# Exploring a nanobody interface with a PTS EIIA domain

The target was a PTS EIIA type-2 domain-containing protein from Lactobacillaceae, possibly a single domain of a larger chain.

Target sequence: MVKDNLVNLNIHAKTENDVFDYVGNQLISKGYANAGYIEAVKNRENEFPTGLAAPKITLAVPHVDPEFVKSPFIFIGRTENPVKIKQMAINTEIETSNFCFLGIKEGSGQAGLLKNIIYALRNDDFINKLETSRSETELVELYRTYLDKEN

The site combined helical residues (R44, Q110, A111, L114, I118, L121, R122), strand residues (L52, A53, A54, Q87, T92, L102) and loops (F48, P55, V61, H63, M88, A89, I90). Much of this surface was nonpolar.

Starting nanobody, 122 residues: QVQLVESGGGVVQAGGSLRLSCAASGSISNINGRAWYRQAPGNVRRLVAAIDRPFGIINYEDSVRGRFTISRDNAENTVSLQMNSLKPEDTAIYYCNVYHYESSLFKGAHSWGQGTQVTVSS

Co-folded model of the target and the binder:
Amino acid sequence: MVKDNLVNLNIHAKTENDVFDYVGNQLISKGYANAGYIEAVKNRENEFPTGLAAPKITLAVPHVDPEFVKSPFIFIGRTENPVKIKQMAINTEIETSNFCFLGIKEGSGQAGLLKNIIYALRNDDFINKLETSRSETELVELYRTYLDKEN
Amino acid sequence: QVQLVESGGGVVQAGGSLRLSCAASGSISNINGRAWYRQAPGNVRRLVAAIDRPFGIINYEDSVRGRFTISRDNAENTVSLQMNSLKPEDTAIYYCNVYHYESSLFKGAHSWGQGTQVTVSS
């Protein structure tokens, strides 16, 4: 799921929609998502925000309905500066530099993925390594370690 | 299924205090957070305060910050909202809420109490 070419550790963006445009174009051009993906992820995030706010770190996990996904993926993004997003469930405004875009197909092995993400956001090892990662290789390995665990 | 029972609403003079309580029962083992929302006449239901269980984060609406305190009693499965320095603008129906993160849909799901009226007279 987490792949070396589905990562960017320094995305230049002012808004969450800028992030969706950048990542969406990457996913479409690389054959992971269809042409409707960018508008779908924007609409879904607006209706069902995906921000997770932990004490030391925040993360967004944007995703779409399976019809917009050609092949399963995880795209790992980090923005140069924090952007405004909304928190899952309670819709409060928060800021984050960390994005984990999910490409989910029905019946694939994504069971427990949200639990793994929540565990990672509570884990000091994950948080420290995420904040100090200086290469895309390190970032990919970090996310692979925490997100590919069996529940 | 989660059942939520609010109590503590009523009529109070501006500057006064009230304490709301919410007892939760039923399928409560997977709750990710507890919250209070309020709805003034002619307005949408809005968040007042929330406490997130996995992360320990407390959120307040800006207009109540410093005046309201959300707290949790684990022994009784209750959440309370202490409301001090009440203003007429705080008049609303207050709803107890629990939420959880749906793992297969990556979105929030909510359960609601029936609401309790708070009226602050000038």

Numbering runs sequentially along each chain, without an antibody scheme. All structures and binding effects here were predicted by evaluating modelled interfaces, and none was measured.

In the starting model, the binder's CDR2 set F55 among target A53, A54, P55, I118, L121 and R122. In CDR3, Y101 met target L52, M88 and I118, Y99 lay against target A89 and I90, and the L105 backbone hydrogen-bonded to target R44 and H63. This design was the first lead.

## Trial 1

S103R with F106Q was disfavored by the calculation. Binder F106 had nestled against target H63, L102, I104, L113 and L114, whereas glutamine only grazed target A35 and G36. R103 found no stable partner, and the pose shifted, pulling binder L47 off target I90. Uncompensated loss of nonpolar contact may explain the result.

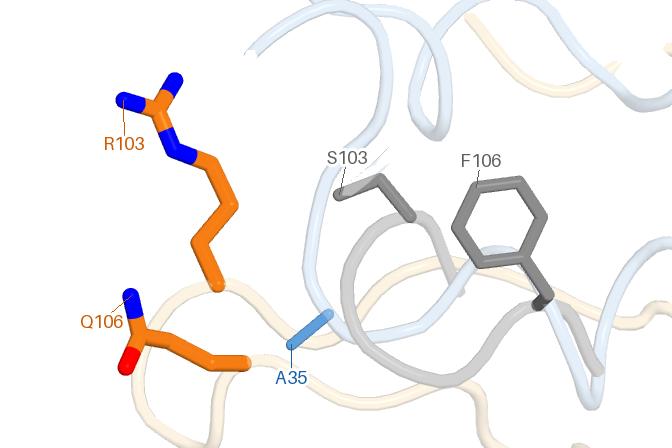
F106Q and S103R near target A35, with the old binder overlaid on the new pose; old side chains are gray, new ones orange and target residues blue. Only one of the repeated predictions is pictured each time, with dashes for its possible hydrogen bonds; the text follows the consensus of the predictions, so the two can differ.

## Trial 2

N59I, Y99W and L105Q together were predicted to diminish binding. Q105 kept the backbone hydrogen bonds and added target Q110 as a partner, while positions 59 and 99 retained their neighbors. Elsewhere the binder gained contact with target A111 and L114, but its A50, I57 and Y101 slipped off target I90, A54 and L52, respectively. The trade was apparently a poor one.

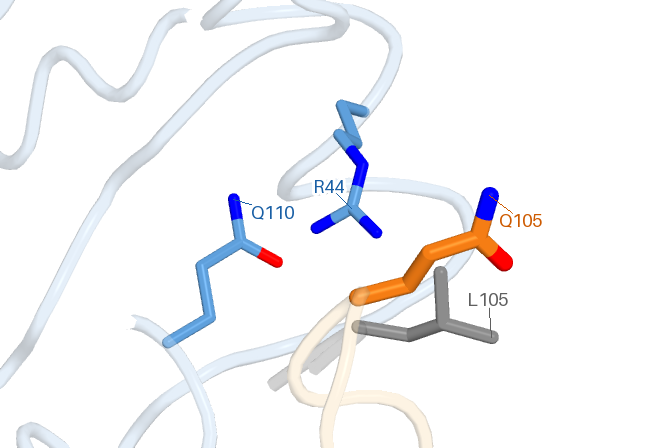
L105Q beside target R44 and Q110.

## Trial 3

The pair N59K and E102K was computed to be unfavorable. K59 hydrogen-bonded to target Q87 and T92, which asparagine had only brushed. K102 had no lasting contact, and binder A50 left target I90. With small gains at target V61 and A111 as well, the contacts do not readily explain the decline.

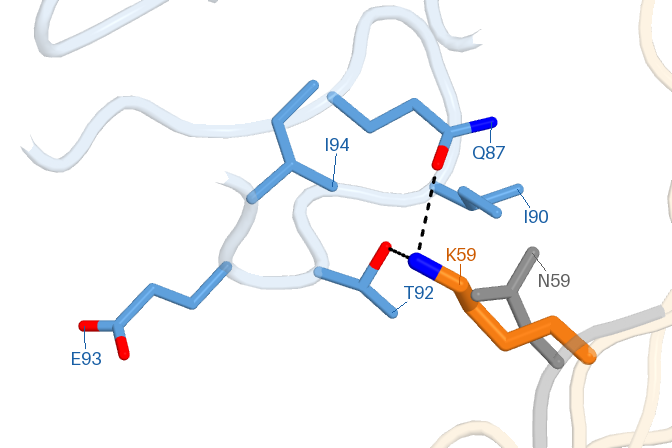
N59K with target Q87, I90 and T92.

## Trial 4

F106G, G108Y and H110Y were strongly disfavored, and the complex could not be modelled reliably. Glycine removed the ring that had filled the patch around target H63 and L114, while both tyrosines added bulk near target A89, whose backbone had hydrogen-bonded to binder H110. Either effect could have unsettled CDR3.

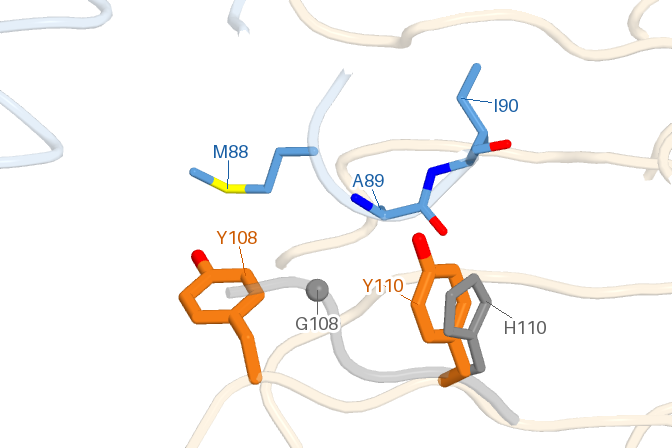
H110Y and G108Y overlaid on the earlier pose, near target M88, A89 and I90.

## Trial 5

Combining Y101Q, L105F and F106Y was predicted to diminish binding sharply. No trustworthy pose emerged. Glutamine would cover target L52, M88 and I118 less well than the tyrosine ring had, and neighboring aromatics at binder 105 and 106 might compete for space, but the causes could not be separated.

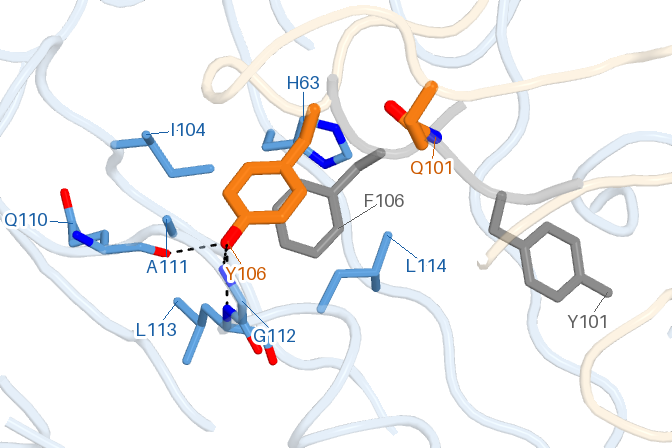
F106Y and Y101Q, shown with target H63, I104, L113 and L114.

## Trial 6

I57M, E102I and F106L were favored by the calculation, and this variant became the current lead. M57 kept contact with target A54 and P55. I102 settled against target A111, where glutamate had merely skimmed target L114, plausibly a better match to this nonpolar helix face. L106 held no steady contact, so the extensive packing of F106 was dispensable in this combination.

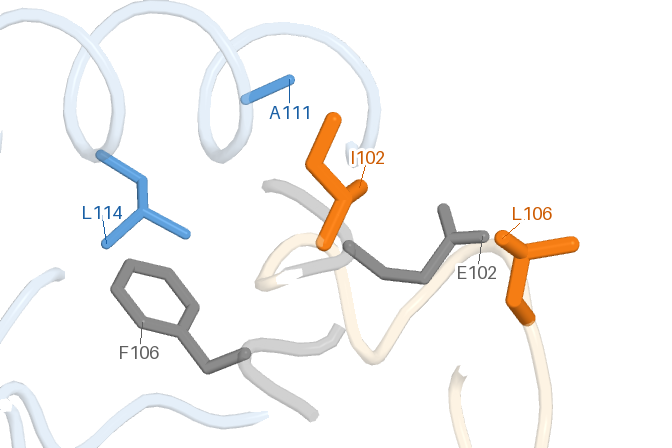
F106L and E102I near target A111 and L114, with the old binder overlaid on the new pose.

## Trial 7

The calculation heavily disfavored F55Y, Y101K and H110F. The binder adopted a different pose, in which Y55 had left the pocket around target I118 and L121 and only brushed target N151. K101 lost its hold on target L52, M88 and I118, which F110 took over. Adding a hydroxyl and a charge at two nonpolar contacts probably undermined the original fit.

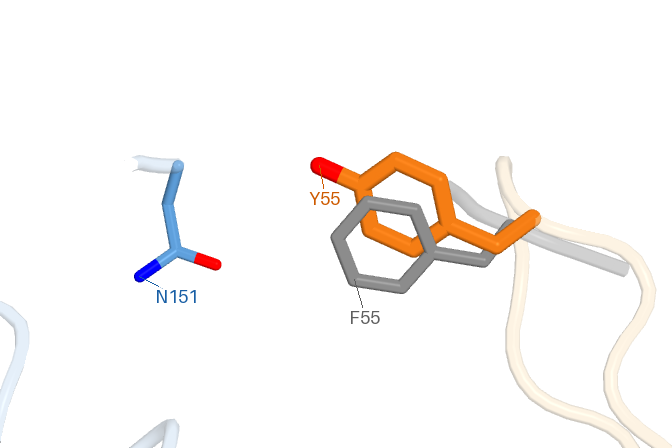
F55Y and target N151, with the old binder overlaid on the new pose.

## Trial 8

P54V plus S104E was predicted to boost binding and was carried forward as the current lead. Serine had hovered near target R44 and Q110, whereas E104 rested against target M88 and A89, presumably through its aliphatic stem. Binder F55, I102 and L105 also reached target L52, K115 and Q110, respectively. This broader packing seemed to outweigh the lost hydrogen bonds from binder 54 to target R122 and from binder H110 to target A89.

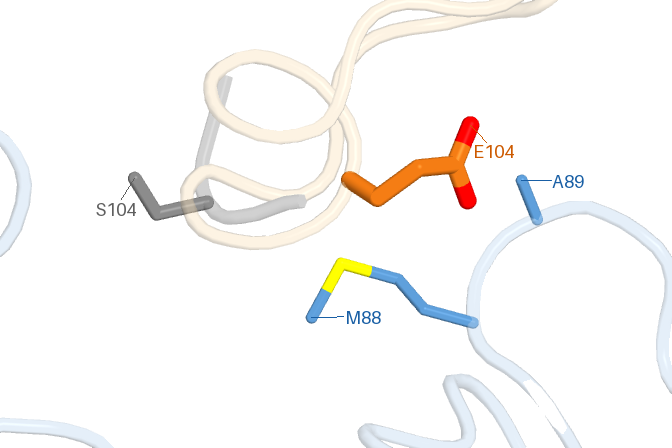
S104E against target M88 and A89, with the old binder overlaid on the new pose.

## Trial 9

M57Q, E104S, L105F and A109R were computed to be highly unfavorable, leaving no dependable pose. The set removed the glutamate that lay against target M88 and A89, made the contact with target P55 more polar, enlarged binder 105 and added a charge at a position without a stable partner. No single substitution could be blamed.

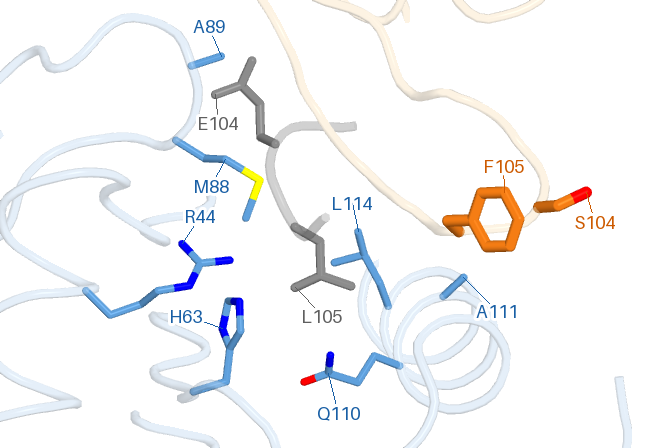
L105F and E104S overlaid on the earlier pose, with target R44, H63, M88, A89 and L114.

## Trial 10

Binding was predicted to diminish with M57I and K107M. I57 still touched target P55. Binder K107 had leaned on target R44 and F48 and formed a salt bridge with target D65, despite the nearby positive charge of R44; methionine made only glancing contact. Binder L105 also lost packing with target H63 and Q110, and hydrogen bonds gained elsewhere evidently did not compensate.

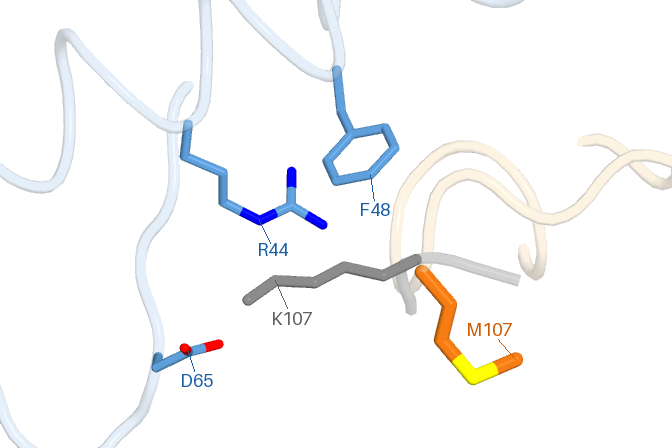
K107M near target R44, F48 and D65.

## Trial 11

Y101T, L105R and L106I came out strongly disfavored. T101 reached target M88 but no longer L52 or I118. R105 lost both the backbone hydrogen bonds and leucine's packing against target H63, Q110 and L114, and I106 only skirted target R44 and F48. Shrinking one central side chain and charging another likely loosened CDR3.

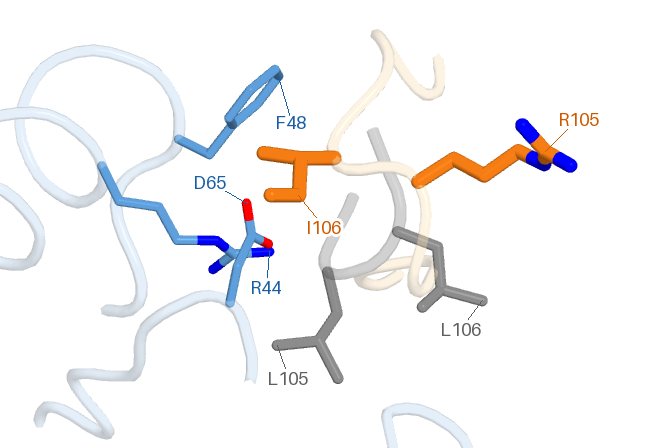
L106I and L105R near target R44, F48 and D65, with the old binder overlaid on the new pose.

## Trial 12

For Y99R, I102M and E104R, the computed effect was markedly unfavorable. In a different pose, R99 formed salt bridges with target E47 and D65, close to the like-charged target R44, instead of covering target A89 and I90. Neither M102 nor R104 held a partner. The new ion pairs appeared to be poor replacements for the lost packing.

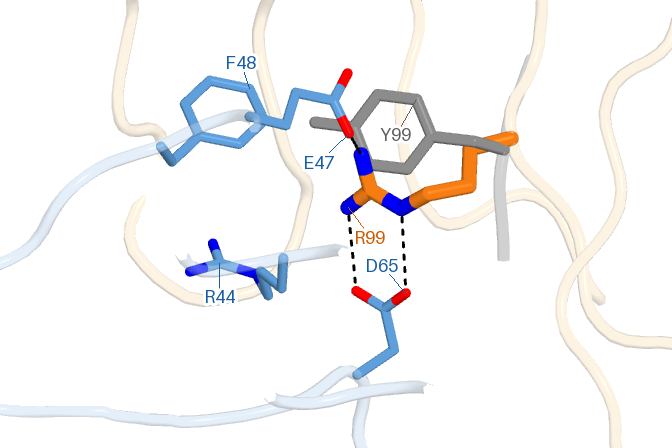
Y99R with target R44, E47 and D65, with the old binder overlaid on the new pose.

## Trial 13

K107G with H110G left predicted binding essentially unchanged, and the current lead was retained. G107 gave up the salt bridge to target D65, but also removed a positive charge beside target R44, and these effects may have offset each other. Binder H110 had little contact left to lose. Gains and losses elsewhere were mixed.

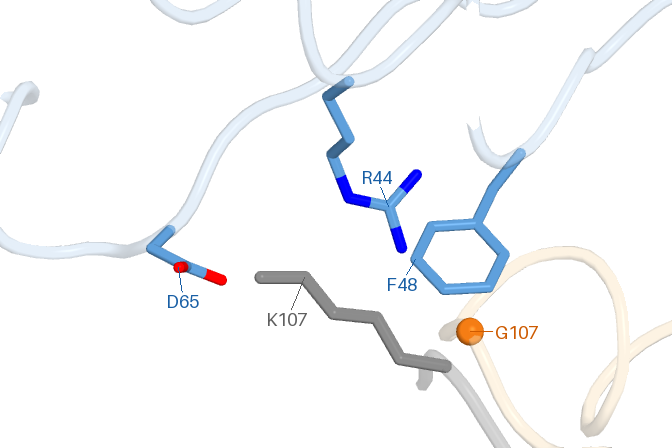
K107G beside target R44, F48 and D65.

## Trial 14

R53S, L105F, K107G and G108K were computed to be favorable, making this the current lead. F105 preserved leucine's backbone hydrogen bonds and packing, and extended to target V61 and L102, while binder I102 moved from target K115 to L114. S53 had no stable contact, and G107 and K108 sat at the fringe near target F48. Fuller occupation of the nonpolar patch is a plausible explanation, though L105F was not tested alone and had been part of the disfavored sets in trials 5 and 9.

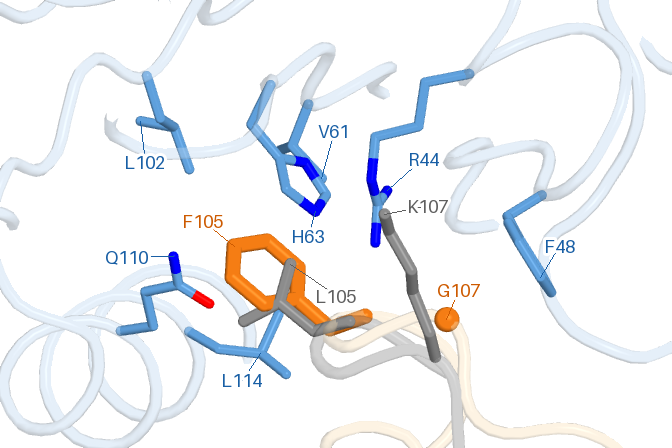
L105F and K107G with target R44, F48, V61, H63, L102 and L114.

## Trial 15

Y99R, I102R, F105W and G107R were predicted to diminish binding severely, and no credible pose was found. Arginines replaced the binder's contacts with target A89 and I90 and with target A111 and L114, and a third was introduced near target R44. Charge at these places, perhaps compounded by tryptophan's bulk, probably fitted poorly.

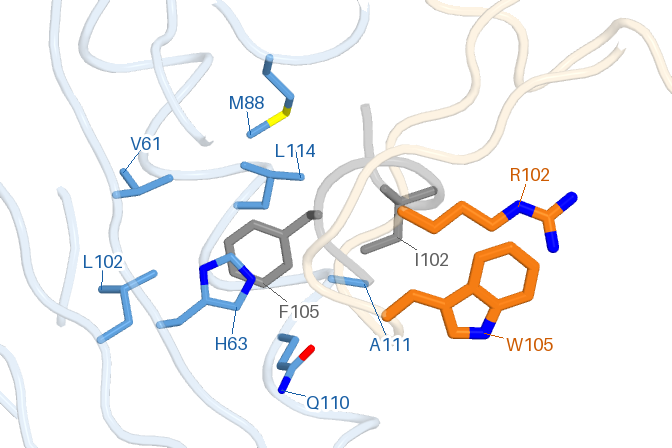
F105W and I102R overlaid on the earlier pose, with target V61, H63, L102, A111 and L114.

## Trial 16

The set N59D, E104V and F105I was strongly disfavored by the calculation. D59 and V104 kept their predecessors' contacts. I105 retained the backbone hydrogen bonds and touched target H63, M88 and L114, but no longer reached target V61, L102 or Q110. A shorter side chain there and a carboxylate against target I90 may both have mattered, although the modest contact changes do not fully explain so large a drop.

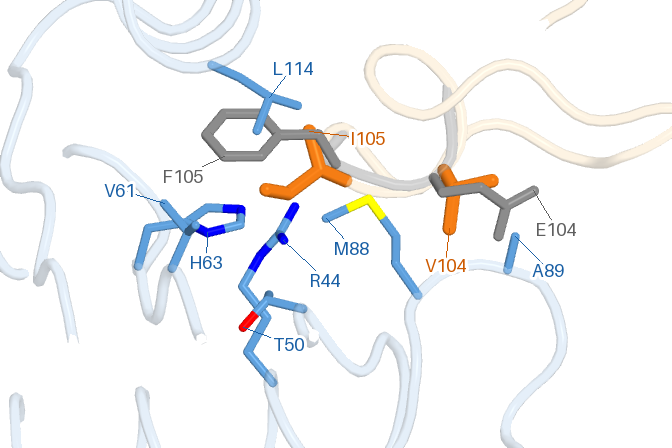
F105I and E104V with target V61, H63, M88, A89 and L114.

## Trial 17

F55L, E104P, L106T and G107R proved unfavorable in the calculation. L55 stayed in its pocket, gaining target L52 but losing P55 and R122. P104 traded target M88 and A89 for H63, while T106 and R107 remained peripheral. As the pose shifted, binder I102 left target A111 and L114, and binder F105 lost its hydrogen bond to target R44. Proline's backbone constraint may have reshaped the loop.

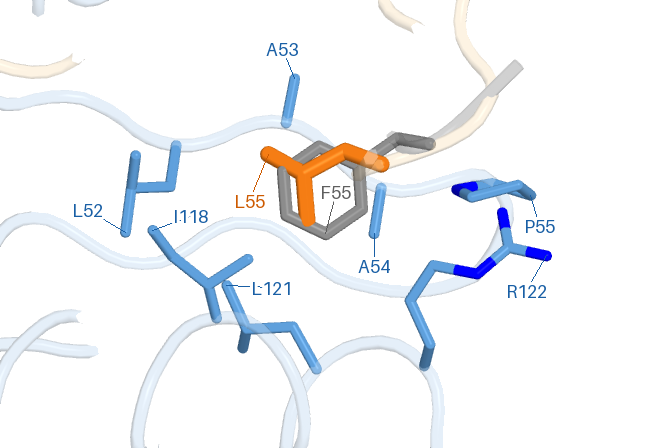
F55L among target L52, A53, A54, I118 and L121.

## Trial 18

I102Y and G107A were predicted to diminish binding. Tyrosine only grazed target L114, where isoleucine had fitted against both A111 and L114, and A107 found no partner. Binder E104 also left target M88 and A89, and binder F105 lost target V61. These losses suggest that CDR3 accommodated the larger residues poorly.

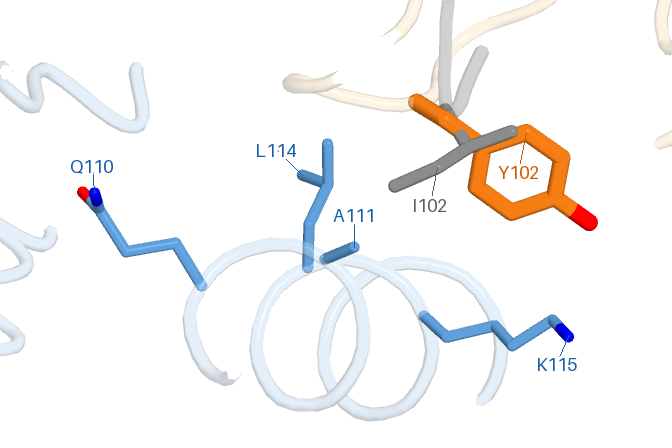
I102Y near target A111 and L114.

## The final design

The trial 14 variant was the best overall, and was strongly favored over the start, with a confidently modelled interface. It carried R53S, P54V, I57M, E102I, S104E, L105F, F106L, K107G and G108K.

Final sequence: QVQLVESGGGVVQAGGSLRLSCAASGSISNINGRAWYRQAPGNVRRLVAAIDSVFGMINYEDSVRGRFTISRDNAENTVSLQMNSLKPEDTAIYYCNVYHYISEFLGKAHSWGQGTQVTVSS

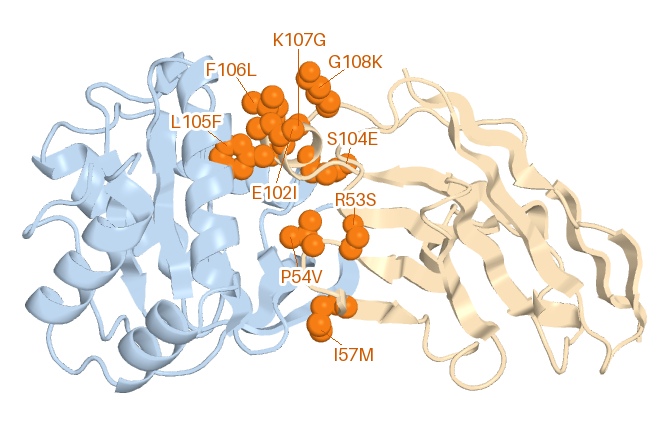
The final complex, with the target pale blue, the binder pale orange and side chains that differ from the start as orange spheres.

## What this target wants from a binder

The predictions favored broad nonpolar coverage by CDR2 and CDR3, though every trial combined substitutions, so preferences at single positions remain inferences. The main anchors were aromatic: binder F55 between target A53–P55 and I118–R122, Y101 over target L52, M88 and I118, and Y99 over target A89 and I90. With leucine at 106 and glycine at 107, phenylalanine suited binder 105, reaching target V61, L102 and L114 while its backbone bonded to target R44 and H63.

Around these, the favored design used isoleucine at 102 against target A111 and L114, glutamate at 104 along target M88 and A89, and methionine at 57 against target P55. Binder L47, A50 and N59 enclosed target I90.

The calculations argued against sets that put positive charge at binder 99, 101, 102, 104 or 105, or replaced the rings at 55 and 101. Extra hydrogen bonds and salt bridges did not rescue variants that gave up nonpolar packing.